The target is the cysteine ABC transporter ATP-binding protein.

Target sequence: MKFLKFLSLSLFLFLAACGGYPIETNMSQEVANFNFTTQDNESLSLKDLEGEWWIADFIFTNCTTVCLPMTHNMSQLQSKLKEENLDVKLVSFSVDPEFDSPEVLKQYGESYEADFTNWSFLTGYDFDTIKELSIKSFKNLVVEPKEDDQVMHGTSFFLVSPEGEVIKNYSGVDATEIDSIVADLKELN

Starting binder sequence: SLRELRREVTEILMMAYERGQNKLQELADRGVSEETVDKLFRILHKIIQKLYKISMEILRKLQ

All structures and binding effects described here are computed, not measured.

Problem: What does E18L+F41H do to the starting binder, the initial baseline?

Solution: The pair is computed to be strongly unfavorable, and the variant cannot be placed reliably on the target. In the baseline, binder Glu18 hydrogen-bonds to target Ser171, while binder Phe41 rests against target Leu141, Val143, Met152 and His153. Leucine cannot make that bond, and histidine is smaller and more polar than phenylalanine, so either substitution could be responsible.

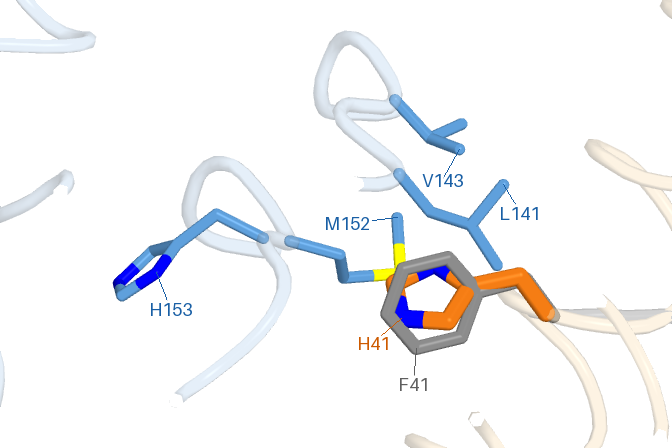
F41H overlaid on the baseline pose near target Leu141, Val143, Met152 and His153, with the old side chain gray, the new one orange and target residues blue. Dashes in these pictures mark polar contacts in a single prediction; only those that persist from model to model count as bonds in the text.

Problem: How does M14Y+D29Q+V37L+K46Y compare with the baseline?

Solution: It is computed to be highly unfavorable. Binder Tyr14 keeps methionine's contacts with target Val66 and Pro69 but loses Val173. Neutral Gln29 gives up the salt bridge to target Lys139, although binder Gln25 gains a hydrogen bond to that lysine's backbone. Binder Leu37 only grazes target Leu141, and Tyr46 finds no lasting partner. The losses probably add up.

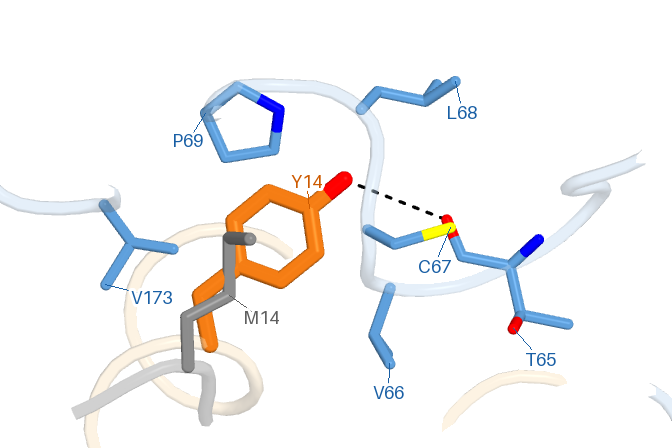
M14Y with nearby target residues, including Val66, Pro69 and Val173.

Problem: What follows from E34N+F41S?

Solution: This variant is computed to be very unfavorable, with no dependable binding arrangement. Asparagine lacks the charge that pairs binder Glu34 with target Lys131. Serine is far too small to cover the largely hydrophobic patch beneath binder Phe41.

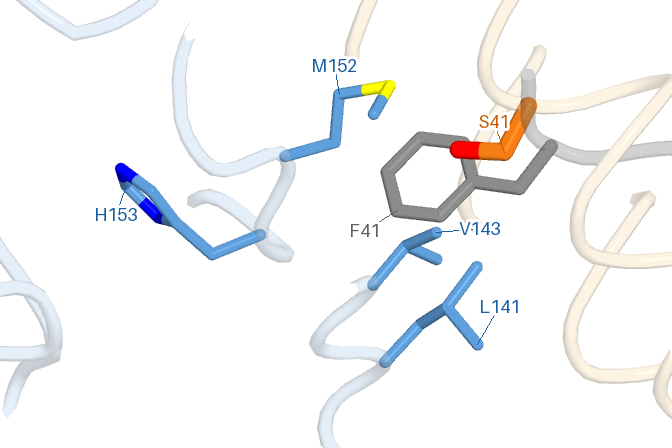
F41S beside target Leu141, Val143, Met152 and His153.

Problem: How does the binder fare with E18I+F41H?

Solution: The result is computed to be strongly unfavorable, and the binder's placement is again uncertain. Isoleucine, like leucine, offers no hydrogen bond to target Ser171. Because F41H accompanies both, the comparison cannot separate the two positions.

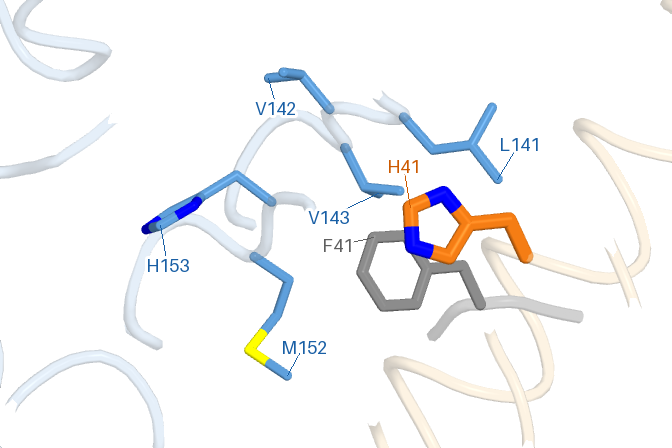
F41H among target Leu141, Val142, Val143, Met152 and His153.

Problem: What is the effect of E18D+Q21E+E34D+I48V?

Solution: Though chemically conservative, the set is computed to be highly unfavorable. Binder Asp18 bonds to target Thr155 instead of Ser171. Binder Gln21 donates and accepts hydrogen bonds, engaging target Thr155 and the backbone of His153 and Thr155; Glu21, whose charged side chain only accepts, shifts to target Leu141 and Gly154. Binder Tyr17 picks up contacts with the vacated residues.

Binder Asp34 loses target Lys131, presumably for lack of reach, while position 48 stays marginal to the interface. Length and bonding pattern seem to matter as well as charge.

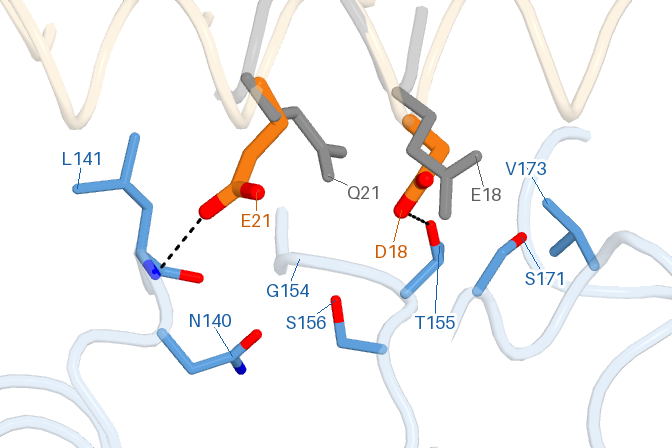
Q21E and E18D near target Leu141, Gly154, Thr155 and Ser171.

Problem: What happens with Y17H+Q25D+D38A+I48M?

Solution: Together they are computed to be very unfavorable, leaving no trustworthy model of the complex. In the baseline, binder Tyr17 leans on target Val66, Gln25 on target Lys139, and Asp38 forms a salt bridge with target Lys131. Each becomes smaller, while binder position 48 scarcely meets the target. No single cause can be assigned.

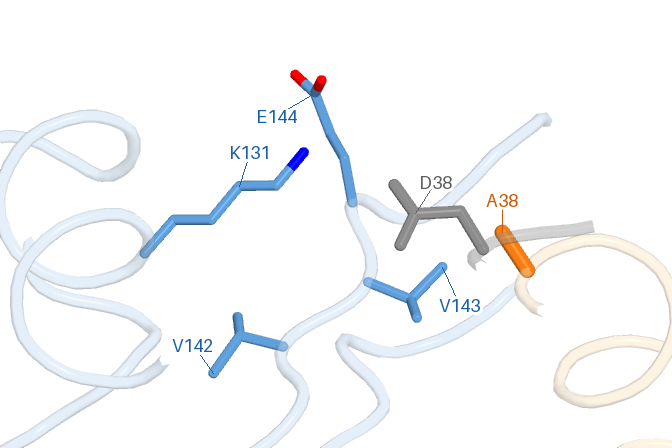
D38A near target Lys131, Val143 and Glu144.

Problem: Where does A16L+E18Q+F41Q+H45Q leave the design?

Solution: It is computed to be strongly unfavorable, and the binder finds no clear position. Binder Ala16 has no regular target partner, and Gln18 keeps glutamate's shape without its charge. Binder Phe41 and His45 both touch target Met152, so replacing their rings with flexible, polar glutamines plausibly weakens that shared packing.

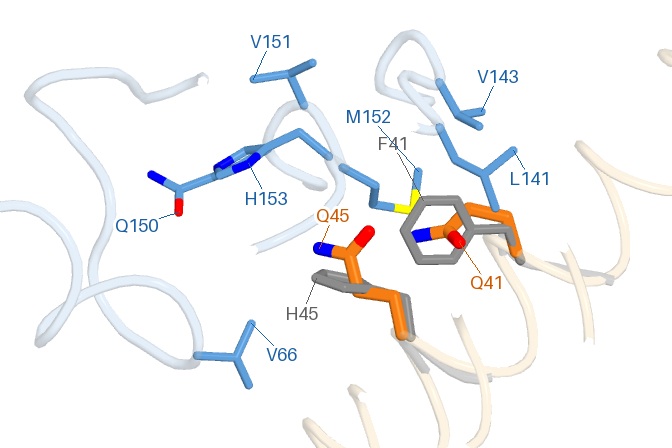
F41Q and H45Q overlaid on the baseline pose near target Leu141, Val143, Met152 and His153.

Problem: What comes of E18Y+V37E?

Solution: The two are computed to be highly unfavorable, with no reliable docking. Tyrosine puts a bulky ring where binder Glu18 bonds to target Ser171. Glutamate puts a charge where binder Val37 meets hydrophobic target Leu141. Either mismatch could explain the result.

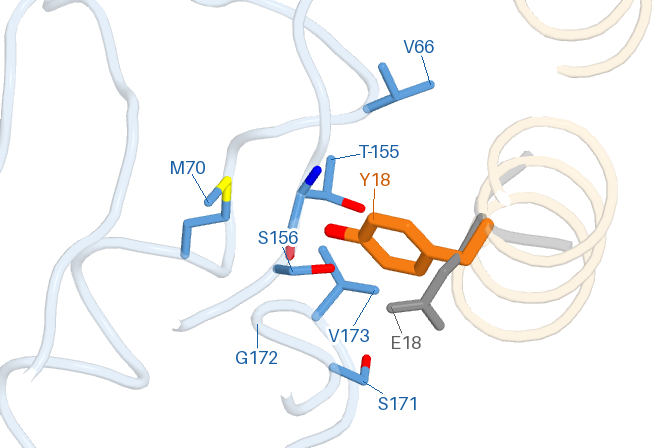
E18Y overlaid on the baseline pose near target Thr155, Ser171 and Val173.

Problem: How does E18R+F41M+H45R+I48V perform?

Solution: This combination is computed to be very unfavorable, and its bound arrangement is unresolved. Arginine reverses the charge at binder position 18 and replaces the His45 ring beside target Met152. Methionine keeps binder position 41 hydrophobic but lacks a flat, rigid face. Their separate effects, and that of trimming peripheral binder Ile48, remain unknown.

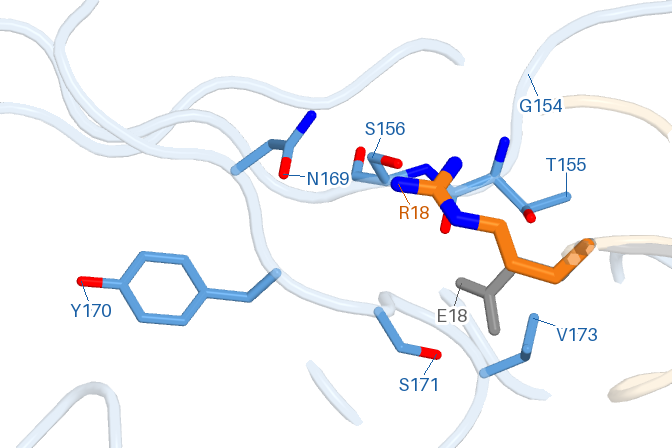
E18R overlaid on the baseline pose near target Thr155, Ser156 and Ser171.

Problem: What does M15I+D38A change?

Solution: The pair is computed to be favorable and becomes the baseline. Binder Met15 has no consistent target contact, whereas Ile15 sits against target Asp174. Binder Ala38 gives up the Lys131 salt bridge but keeps touching target Val143, and it removes a negative charge close to target Glu144. Binder Glu18 gains a hydrogen bond to target Thr155, though binder Glu11 now lies near the like-charged Asp174.

Added packing and relieved repulsion may both contribute. D38A also appears in an unfavorable variant above, which shows how little a group's outcome says about one member.

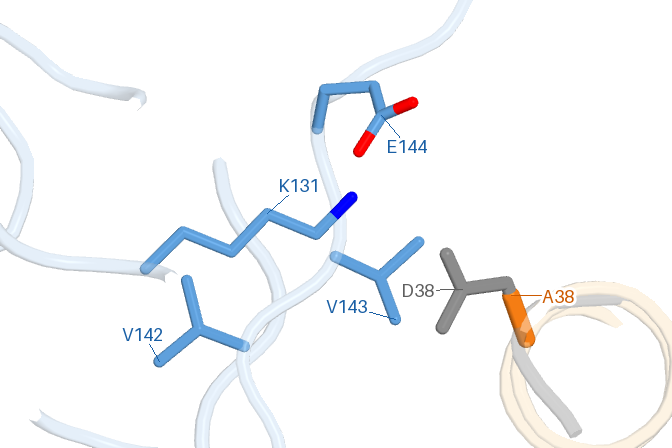
D38A with target Lys131, Val142, Val143 and Glu144.

Problem: What does Y17F+E18K+F41L+R42Q do to this baseline?

Solution: It is computed to be strongly unfavorable, yielding no credible binding geometry. Baseline Glu18 accepts hydrogen bonds from target Thr155, Ser171 and the Gly172 backbone, a role that lysine's charged amine cannot fill. The binder also loses the Phe41 ring, the hydroxyl of Tyr17, and Arg42, which bonds to the backbone of target Glu144. The baseline is retained.

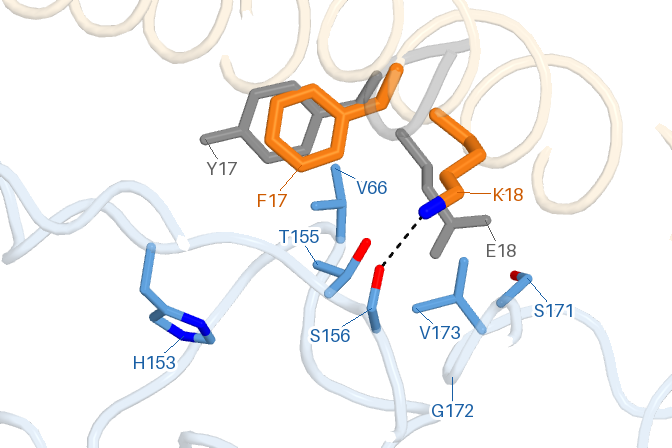
E18K and Y17F near target Val66, Thr155, Ser171 and Gly172.

Problem: How does Q25W+D29Q+E34D+Q49T turn out?

Solution: These substitutions are computed to be highly unfavorable. Binder Trp25 spreads beyond target Lys139 to Ile135 and Leu141, but Gln29 and Asp34 lose the salt bridges to target Lys139 and Lys131. Binder Gln21 drops a hydrogen bond to target Thr155, binder Val37 leaves Leu141, and Thr49 merely brushes the target. The larger ring apparently cannot offset these losses.

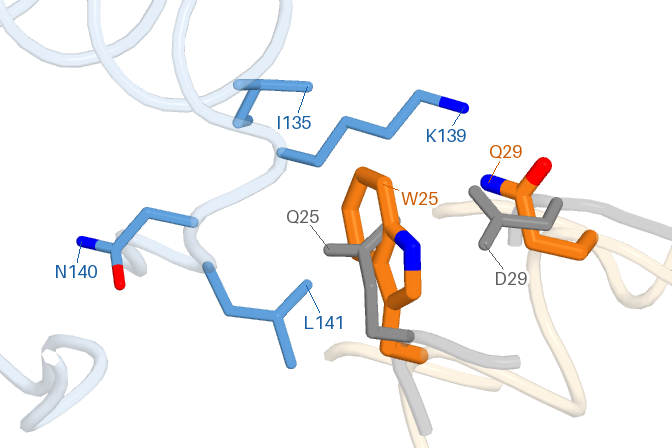
Q25W and D29Q beside target Ile135, Lys139, Asn140 and Leu141.

Problem: What results from A16R+N22H+Q49M+Y52H?

Solution: The set is computed to be favorable, and all of it carries forward as the baseline. Binder Met49 settles against target Thr65, which glutamine only skims, and His52 keeps tyrosine's contact with that threonine. Binder His22 lightly approaches target Ser156 and Asn169, while Arg16 has no persistent partner. Elsewhere, binder Glu18 adds packing with target Thr155 and binder Met14 loses target Pro69.

Methionine's nonpolar chain may suit threonine's methyl group, but no variant isolates its contribution.

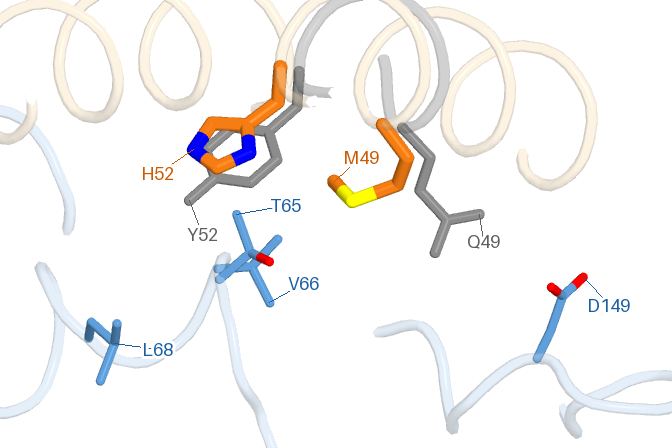
Y52H and Q49M near target Thr65, Val66, Leu68 and Asp149.

Problem: What is the outcome of E18K+L24H+K46H+M49D?

Solution: The variant is computed to be very unfavorable, and no convincing complex emerges. Lysine again replaces the binder's hydrogen-bond acceptor at position 18. Polar side chains also replace binder Leu24, against target Leu141, and Met49, against target Thr65. Binder Lys46 hardly reaches target Asp149, making its replacement a less obvious cause.

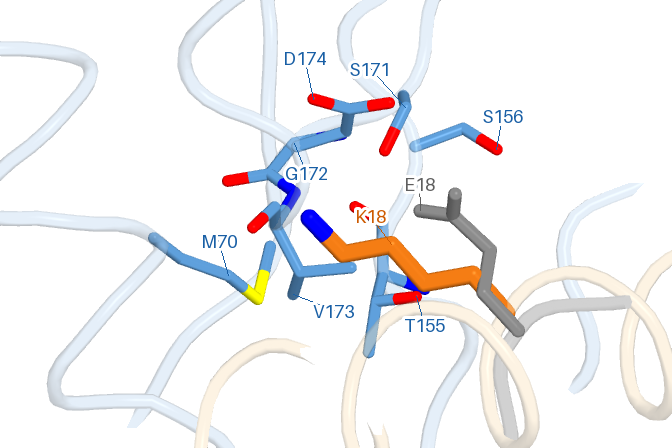
E18K overlaid on the baseline pose near target Thr155, Ser171, Gly172 and Val173.

Problem: How does E11K+E34R+F41Y+M49F measure up?

Solution: It is computed to be unfavorable, though less so than the other rejected variants, and the baseline stands. Binder Tyr41 preserves packing with target Leu141, Val143 and Met152 and bonds to the His153 backbone. Binder Lys11 escapes repulsion from target Asp174 but loses a bond to the Ala175 backbone. Binder Arg34 trades target Lys131 for Glu132 and touches Ile135, yet lies near positive Lys136.

Binder Phe49 contacts target Thr65 and Val66, while binder His52 and Glu18 lose packing with target Thr65 and Thr155, respectively. These mixed exchanges do not reveal which substitution is costly.

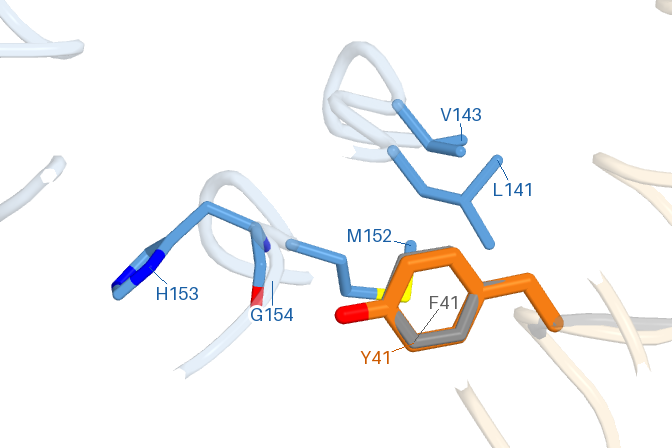
F41Y beside target Leu141, Val143, Met152, His153 and Gly154.

The best design carries M15I+A16R+N22H+D38A+Q49M+Y52H. Relative to the starting binder it is computed to be strongly favorable, and its interface is predicted with confidence.

Final binder sequence: SLRELRREVTEILMIRYERGQHKLQELADRGVSEETVAKLFRILHKIIMKLHKISMEILRKLQ

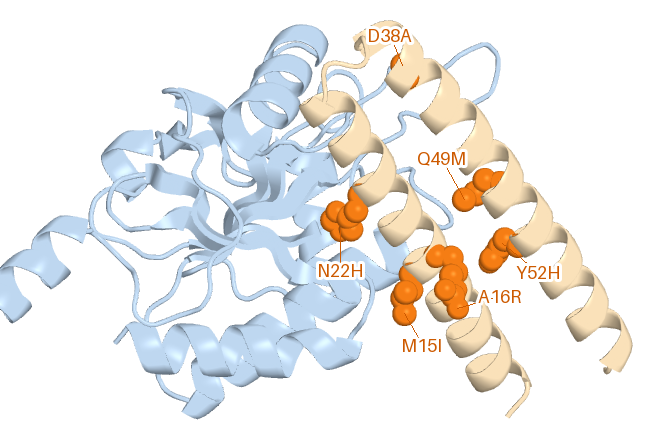
The final complex, with the target pale blue, the binder pale orange and side chains that differ from the start as orange spheres.

Problem: What does this target want from a binder?

Solution: The predictions favor a hydrophobic center bordered by well-placed polar groups, although substitutions always come in groups, so each preference is an inference. Binder Phe41 covers target Leu141, Val143, Met152 and His153, supported by binder Leu24, Val37 and His45. A large aromatic ring seems important at 41, since only tyrosine among its replacements retains a defined complex. Binder Glu18 and Gln21 supply hydrogen bonds around target Thr155 and Ser171, and every variant altering Glu18 is computed to be strongly unfavorable.

At the edges, the predictions favor binder Asp29 and Glu34 opposite target Lys139 and Lys131, and small, neutral Ala38 near target Glu144. They also favor binder Met14, Ile15 and Tyr17 across target Val66, Val173 and Asp174, with Met49 and His52 against target Thr65. They argue against small or strongly polar side chains at binder position 41, charge on the hydrophobic patch, and shortening, neutralizing or reversing the acids at binder positions 18 and 34.